User: The binder covers a mostly helical surface of its target, along with neighboring loops and strands. The target is an ArsR family transcriptional regulator from Pseudomonadota, and the design is an 85-residue minibinder.

Target: MDIKQAVPALGALAHASRLAIFRHLVELGPEGAFPGELIEKFELPAATLSFHLKNLAHAGLIEGEQQGRYIRYRANFQQMQGLVDYLTQHCCGGDRSKCFGK

Starting binder: GNRERIRRRLLAIGEEYLKAFEKAAKEDPSEEIIEARDLTRSFVERFRRGRRLPREAAEFIMELLEVEYPREEAEQYKELIREQI

Here is the predicted structure of the unmutated complex.
């Protein structure tokens, strides 16, 4: 992951509802969830949920898979890990002990 | 016929979207929510009248439809939208 991928991902997560939805999908793991389950859990209008899912998907943080009449969404764990790695790489000039010493 | 029924349903979906974004913009007047409201409003007003759709508004609504509806159903709506761009 590079800055061109990291900035859109951070932008997509910079909203309380989107962050909560993303964290929930991460906790669910590869199984993910249908939008109806997310609407019920977060008590959001369908349009508002669709807007948030669109932003998360556009940023590459989630993926949708059509299962019959419905679309199941799941977190993109490689992208999630890539963002975490990008934010923490080369910490402290390449020497973590400078900042996390004990 | 079938085309007119799909058109009426798409307009109803757009109106539901507009109500949701108008409410969201009152509660959270962030730039992104305001833009979503304005794009949706432009879509509904022009689509209802059979007018040419601004490309940004049309693309925004098509993207929401792709998230919410199965591919076959979303494609029916998107075809009508493309005809009015």
């Amino acid at each position: 992951m590079d800055i061109k991928q990291a900035v859109p991902a951070l932008g997509a997560l910079a909203h309380a509802s989107r962050l909560a939805i993303f964290r929930h999908l991460v906790e669910l793991g590869p199984e993910g969830a249908f939008p109806g389950e997310l609407i019920e859990k977060f008590e959001l209008p369908a349009a508002t949920l669709s807007f948030h899912l669109k932003n998360l998907a556009h940023a590459g943080l989630i993926e949708g898979e059509q299962q019959g009449r419905y679309i199941r969404y799941r977190a993109n764990f490689q992208q999630m890990q890539g963002l975490v790695d990008y934010l923490t790489q080369h910490c402290c000039g390449g020497d973590r002990s400078k900042c996390f010493g004990k | 016929g079938n085309r007119e029924r799909i058109r009426r349903r798409l307009l109803a979906i757009g109106e539901e979207y507009l109500k949701a974004f108008e409410k969201a913009a009152k509660e959270d007047p962030s730039e992104e929510i305001i833009e979503a409201r304005d794009l949706t409003r432009s879509f509904v007003e022009r689509f209802r009248r059979g007018r040419r759709l601004p490309r940004e508004a049309a693309e925004f609504i098509m993207e929401l439809l792709e998230v919410e509806y199965p591919r076959e159903e979303a494609e029916q709506y998107k075809e009508l939208i493309r005809e009015q761009i």

How do they fit together?

Reply: The structures and outcomes here are all model predictions, so experiments might show something different. The target's Phe51 is surrounded by the binder's Phe21, Glu32, Ile33, Ala36, Phe60 and Leu64. Nearby, binder Val67 sits between that target helix and Tyr73 on a target strand. Binder glutamates form salt bridges with the target's Arg18, Lys54 and Arg69. Each mutant is compared with the working design, meaning the best so far.

User: What does Phe21Ile do in the binder's first helix?

Reply: It brings a large predicted loss. Phe21 rests against the target's Phe51, and the shorter, branched isoleucine probably cannot replace that contact between rings. The mutant has no reliable bound structure to confirm this.

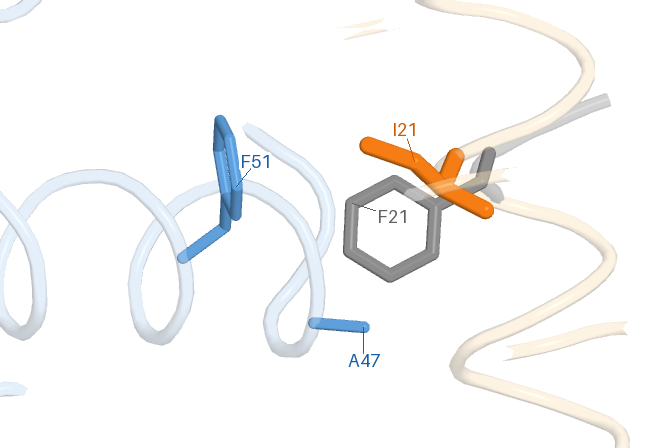
Phe21Ile beside target Ala47 and Phe51, with the old side chain gray, the new one orange and target residues blue. Here and below, any dashes link polar atoms that lie close in one sampled model; the text follows the consensus of the predictions, so the two can differ.

User: How about Glu63Tyr+Val67Met in the third helix?

Reply: The predicted effect is negative. Tyr63 still touches the target's Lys54 but cannot form the glutamate's salt bridge. Met67 loses the contact with target Ser50 and the backbone hydrogen bond to target Tyr73. Either substitution could be responsible.

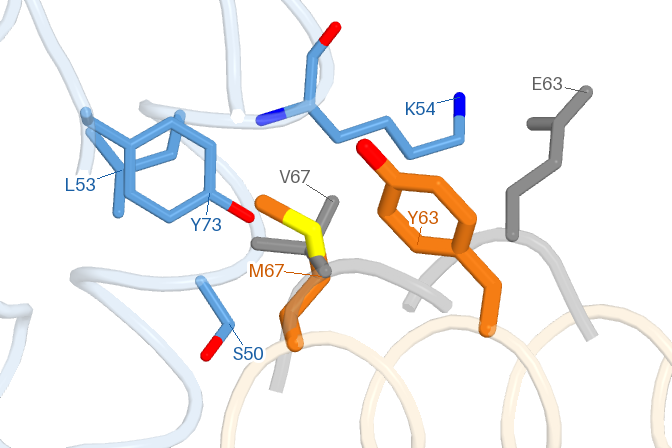
Glu63Tyr+Val67Met with target Ser50, Leu53, Lys54 and Tyr73.

User: And Glu73Gly, in the fourth helix?

Reply: It is predicted to be tolerated, without a gain, so Glu73 stays. Glycine gives up the salt bridge to the target's Arg69, which suggests that this pairing contributes little here.

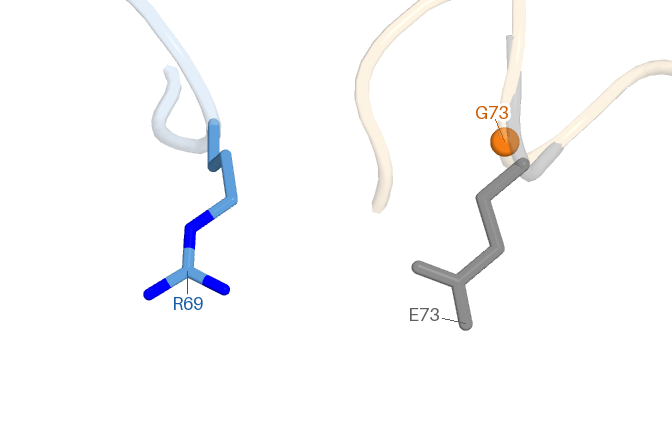
Glu73Gly near target Arg69.

User: What happens with Ile33Met+Val67Ile?

Reply: The pair is predicted to strengthen binding and becomes the working design. Met33, in the second helix, keeps the contact with target Phe51, while Ile67 meets the same target residues as valine: Ser50, Leu53, Lys54 and Tyr73. The new side chains may fill the space better, but this mutant does not separate their effects.

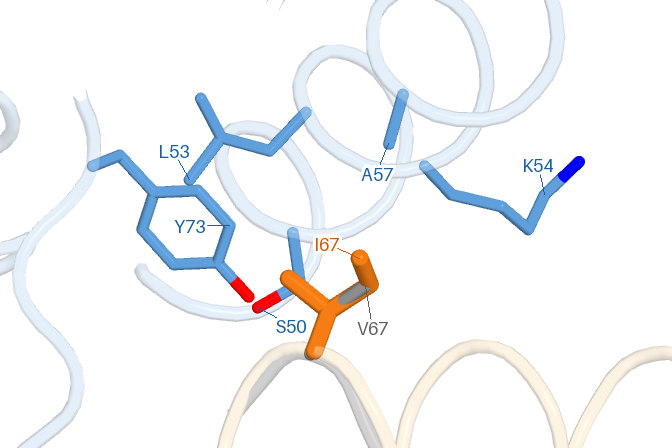
Val67Ile among target Ser50, Leu53, Lys54 and Tyr73.

User: What about Phe21Tyr+Tyr69Pro?

Reply: This mutant ranks far lower, and it cannot be placed on the target with confidence. Phe21 lies against the target's Ala47 and Phe51, where an added hydroxyl may be hard to accommodate. Tyr69 only grazes target Ile71, although proline could distort the binder loop that holds it.

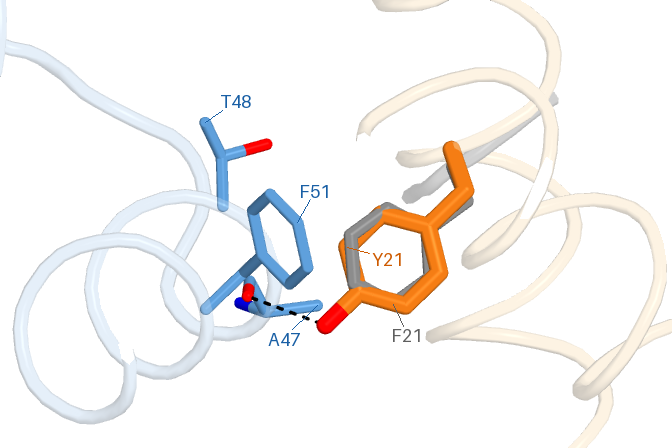
Phe21Tyr beside target Ala47, Thr48 and Phe51.

User: Does Glu72Asp, in the fourth helix, change anything?

Reply: It gives a large predicted gain and is carried forward. Glu72 has no lasting partner, whereas Asp72 forms a salt bridge with the target's Arg69. The charge is the same, so the shorter side chain presumably positions it better. Contacts shift elsewhere too: binder Glu63 gains a hydrogen bond to target His58, and binder Ile67 reaches target Pro35 while losing its backbone hydrogen bond to target Tyr73.

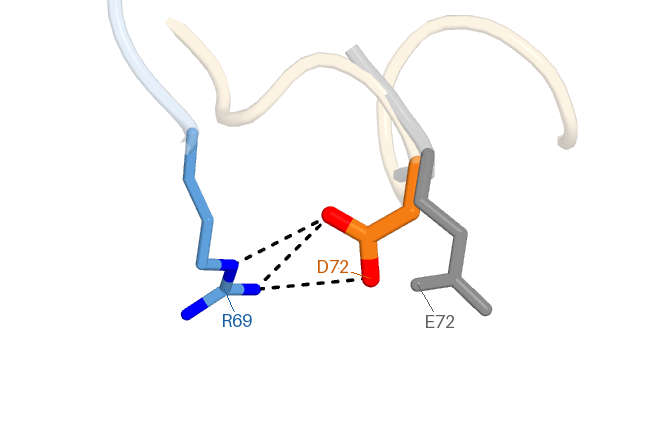
Glu72Asp near target Arg69, with the old binder laid onto the new pose.

User: How does Leu64Gln+Pro70Gln fare?

Reply: It is predicted to be very damaging. Leu64, in the third helix, covers the target's Ser50 and Phe51. Glutamine still touches that ring and adds hydrogen bonds to target Lys54 and the backbone of target Ala47, but these may not repay the cost of burying a polar group. In the binder's loop, Gln70 also gives up proline's close fit against target Arg69 and Tyr70.

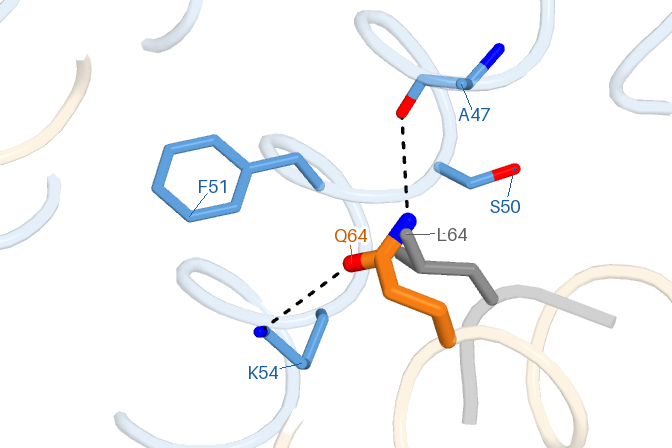
Leu64Gln with target Ala47, Ser50, Phe51 and Lys54.

User: What does Ile67Val do on its own?

Reply: The predicted effect is neutral, and Ile67 stays. Valine loses target Leu53 but keeps the other neighbors, so either branched side chain seems to serve. This hints that Met33 matters in the earlier pair, though the surrounding design now differs.

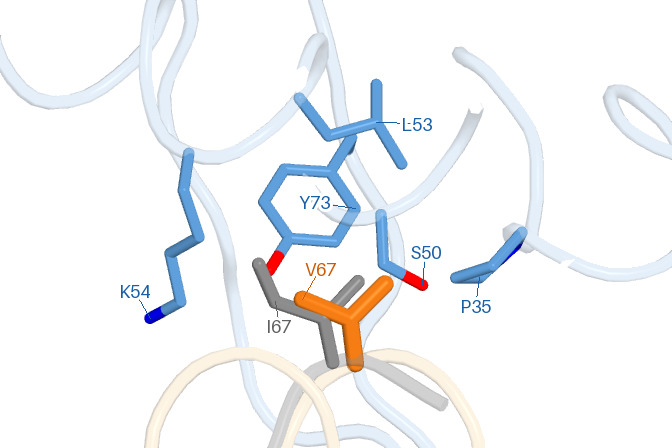
Ile67Val among target Pro35, Ser50, Leu53, Lys54 and Tyr73.

User: And Phe21Tyr+Arg71Phe?

Reply: Binding is predicted to weaken greatly. The contacts do not explain why: Tyr21 keeps its neighbors and adds a hydrogen bond to the backbone of target Ala47, while Phe71 preserves arginine's contacts with target Gln66 and Arg69. Both mutants containing Tyr21 fare badly, which casts suspicion on the hydroxyl, but neither isolates it.

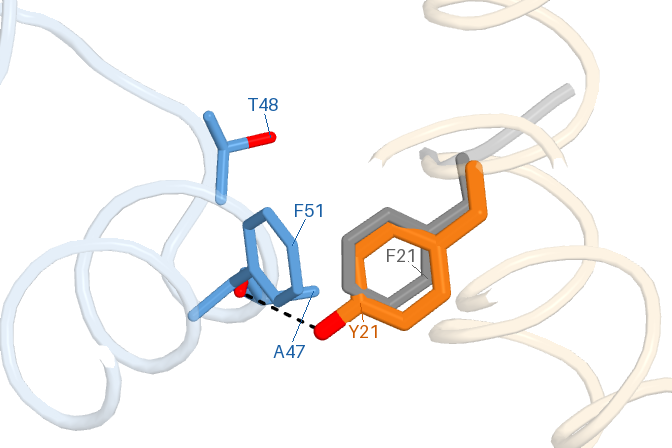
Phe21Tyr with target Ala47, Thr48 and Phe51.

User: What comes of Ala36Tyr+Glu68Ile?

Reply: The predicted effect is strongly negative. At the end of the third helix, Ile68 trades glutamate's contact with target Ala46 for target Pro35, Leu49 and Ser50. In the second helix, Tyr36 still touches target Phe51, but binder Glu32 loses both that ring and its salt bridge to target Arg18. The bulky tyrosine may crowd a space that suits alanine.

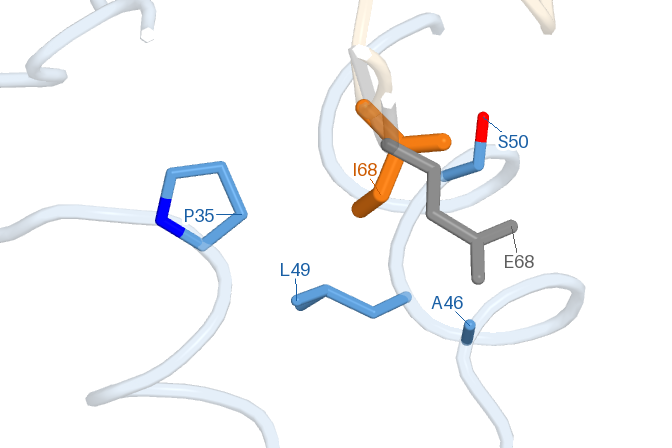
Glu68Ile near target Pro35, Ala46, Leu49 and Ser50.

User: How about Arg71Lys, at the start of the fourth helix?

Reply: It ranks about level with the working design and is not kept. Lysine, like arginine, leans on the target's Gln66 and makes a backbone-to-backbone hydrogen bond with target Arg69.

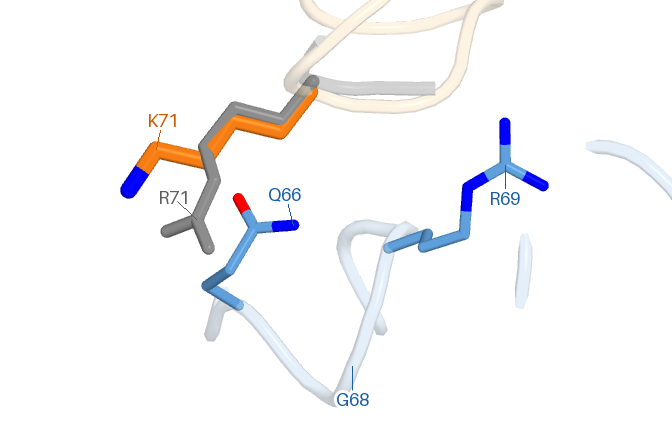
Arg71Lys beside target Gln66, Gly68 and Arg69.

User: What does Phe60Tyr+Leu64Lys do?

Reply: The predicted loss is large, and no dependable binding pose emerges. Both original side chains lie against the target's Phe51. A hydroxyl and a positive charge probably suit that nonpolar cluster poorly, especially with target Lys54 nearby, though their shares of the loss are unknown.

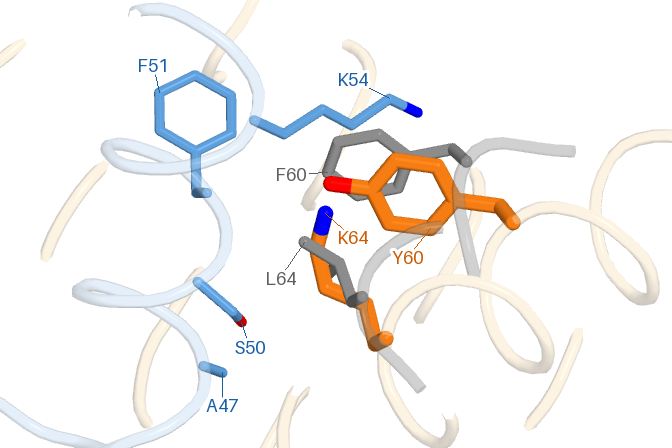
Phe60Tyr+Leu64Lys with target Ala47, Ser50, Phe51 and Lys54.

User: And Arg71His?

Reply: Predicted binding is essentially unchanged, so Arg71 remains. Histidine keeps the contact with target Gln66 and the hydrogen bond with target Arg69. That bond uses only backbone atoms, which may explain why different side chains serve here.

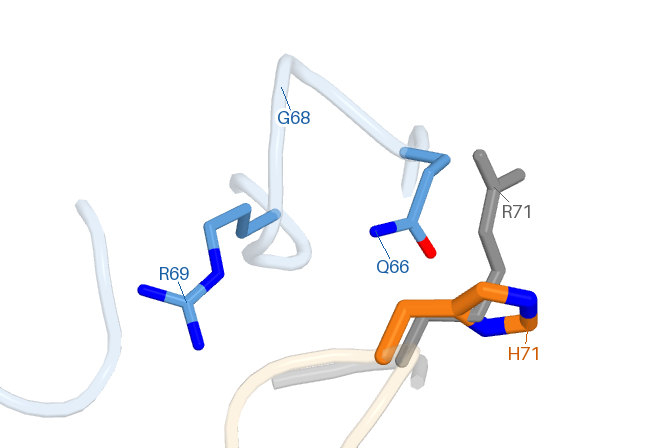
Arg71His beside target Gln66, Gly68 and Arg69.

User: What happens with Phe60Met, in the third helix?

Reply: It is predicted to be tolerated, though it is not adopted. Methionine only brushes the target's Phe51 and Lys54, which phenylalanine contacts closely, and binder Asp28 gains a hydrogen bond to target His15. An aromatic ring appears dispensable here, at least when the replacement is nonpolar.

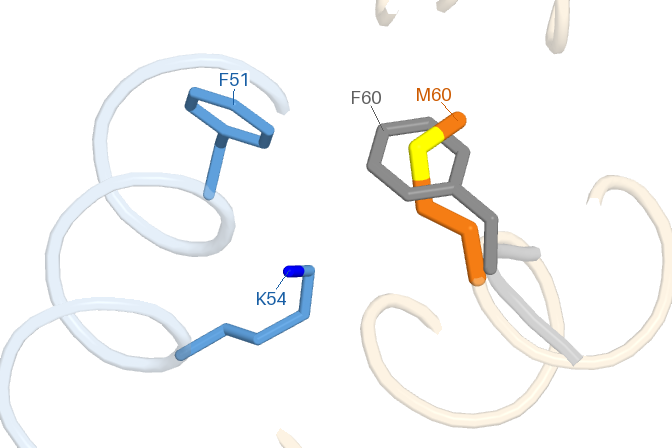
Phe60Met near target Phe51 and Lys54.

User: How does Glu68Ile+Tyr69Glu compare?

Reply: It is predicted to be advantageous and becomes the working design. Where Glu68 touches target Ala46, Ile68 settles against target Pro35, Ile39 and Ser50, a largely nonpolar patch. Glu69, like the tyrosine, only skims target Arg69 and Tyr70, while binder Glu73 regains its salt bridge to that arginine. The new packing is a plausible cause, though not an isolated one. The result also points to Tyr36 as the likelier problem in Ala36Tyr+Glu68Ile.

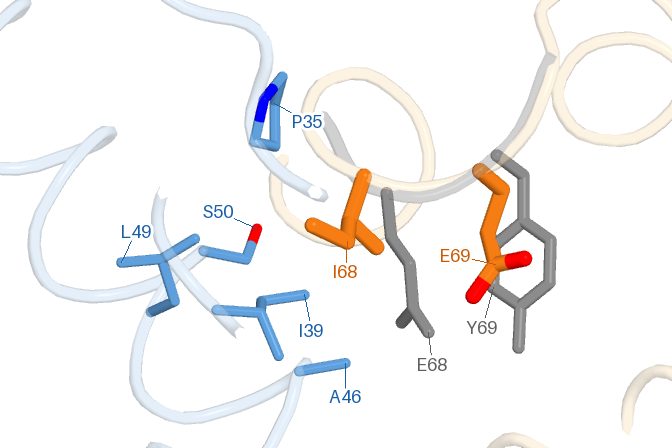
Glu68Ile+Tyr69Glu with target Pro35, Ile39, Ala46, Leu49 and Ser50.

User: What about Ala20Leu, in the first helix?

Reply: This mutant ranks lower. Both side chains touch the target's Pro45, but with leucine, binder Ile68 loses contact with target Pro35 and Ser50. The extra bulk may nudge the binder out of position.

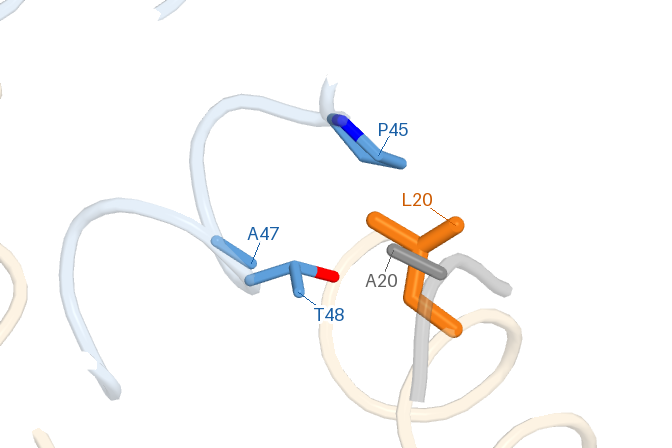
Ala20Leu beside target Pro45, Ala47 and Thr48.

User: And Ile67Leu+Ile68Ala?

Reply: Together they are predicted to weaken binding sharply. Leu67 no longer reaches target Leu53, and Ala68 leaves target Pro35 and Ile39 behind, keeping only faint contacts. Binder Leu64 also loses its backbone hydrogen bond to target Ser50. Reshaping one side chain while shortening its neighbor probably leaves this patch underfilled.

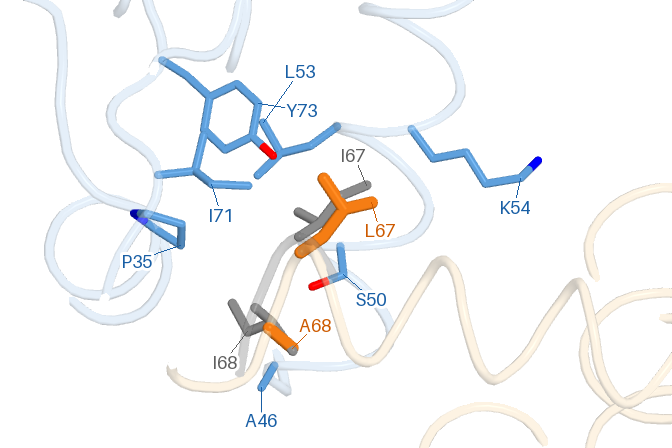
Ile67Leu+Ile68Ala among target Pro35, Ser50, Leu53, Lys54 and Tyr73.

User: What does Ala25Val+Glu32Ser do?

Reply: There is no clear predicted gain or loss, so the working design stands. Neither alanine nor valine at binder position 25 engages the target steadily. Ser32 drops the salt bridge to target Arg18 and most of the contact with target Phe51, suggesting that Glu32 is not essential.

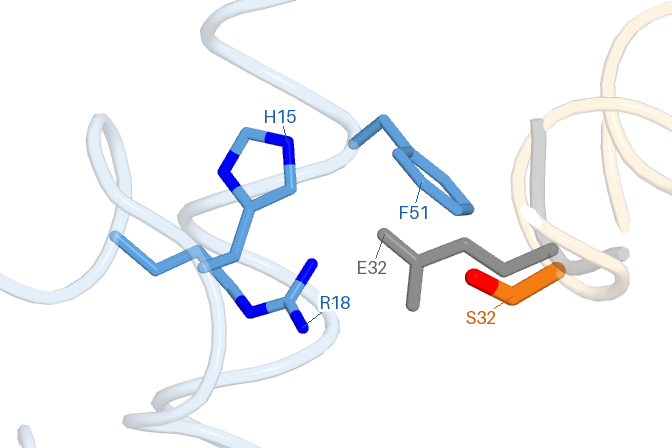
Glu32Ser near target His15, Arg18 and Phe51.

User: How does Ile67Asn fare?

Reply: It is predicted to be highly damaging. Asparagine forms hydrogen bonds with the target's Ser50 and Tyr73, but loses isoleucine's contacts with target Leu53 and Lys54. Binder Ile68 also comes away from its patch. The polar bonds apparently cannot make up for the lost nonpolar packing.

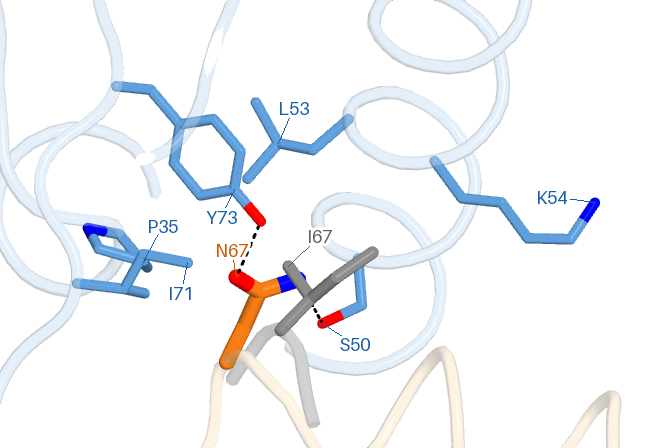
Ile67Asn among target Pro35, Ser50, Leu53, Lys54 and Tyr73.

User: Which design is best overall, and what does this target want from a binder?

Reply: The best carries Ile33Met+Val67Ile+Glu68Ile+Tyr69Glu+Glu72Asp. It ranks far higher than the start, and its interface is predicted with confidence.

Final binder: GNRERIRRRLLAIGEEYLKAFEKAAKEDPSEEMIEARDLTRSFVERFRRGRRLPREAAEFIMELLEIIEPRDEAEQYKELIREQI

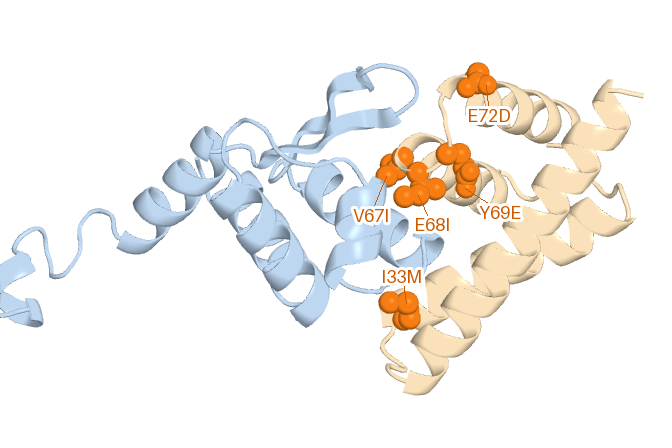
The final complex, with the target pale blue, the binder pale orange and side chains that differ from the start as orange spheres.

The predictions favor a nonpolar cradle for the target's Phe51, made of binder Phe21, Met33, Ala36, Leu64 and either phenylalanine or methionine at position 60. Beside it they favor isoleucine or valine at binder position 67, against target Ser50, Lys54 and Tyr73, and isoleucine at 68, against target Pro35 and Ile39. Aspartate at binder position 72, paired with target Arg69, gives the clearest gain from a single substitution. Binder position 71 accepts lysine or histidine, and the salt bridges from positions 32 and 73 appear optional.

The predictions disfavor isoleucine at binder position 21, leucine at 20 and asparagine at 67. Paired substitutions also argue, less directly, against tyrosine at 21 or 36, polar side chains at 64 and alanine at 68. On this surface, close nonpolar packing is predicted to be worth more than new hydrogen bonds made at its expense.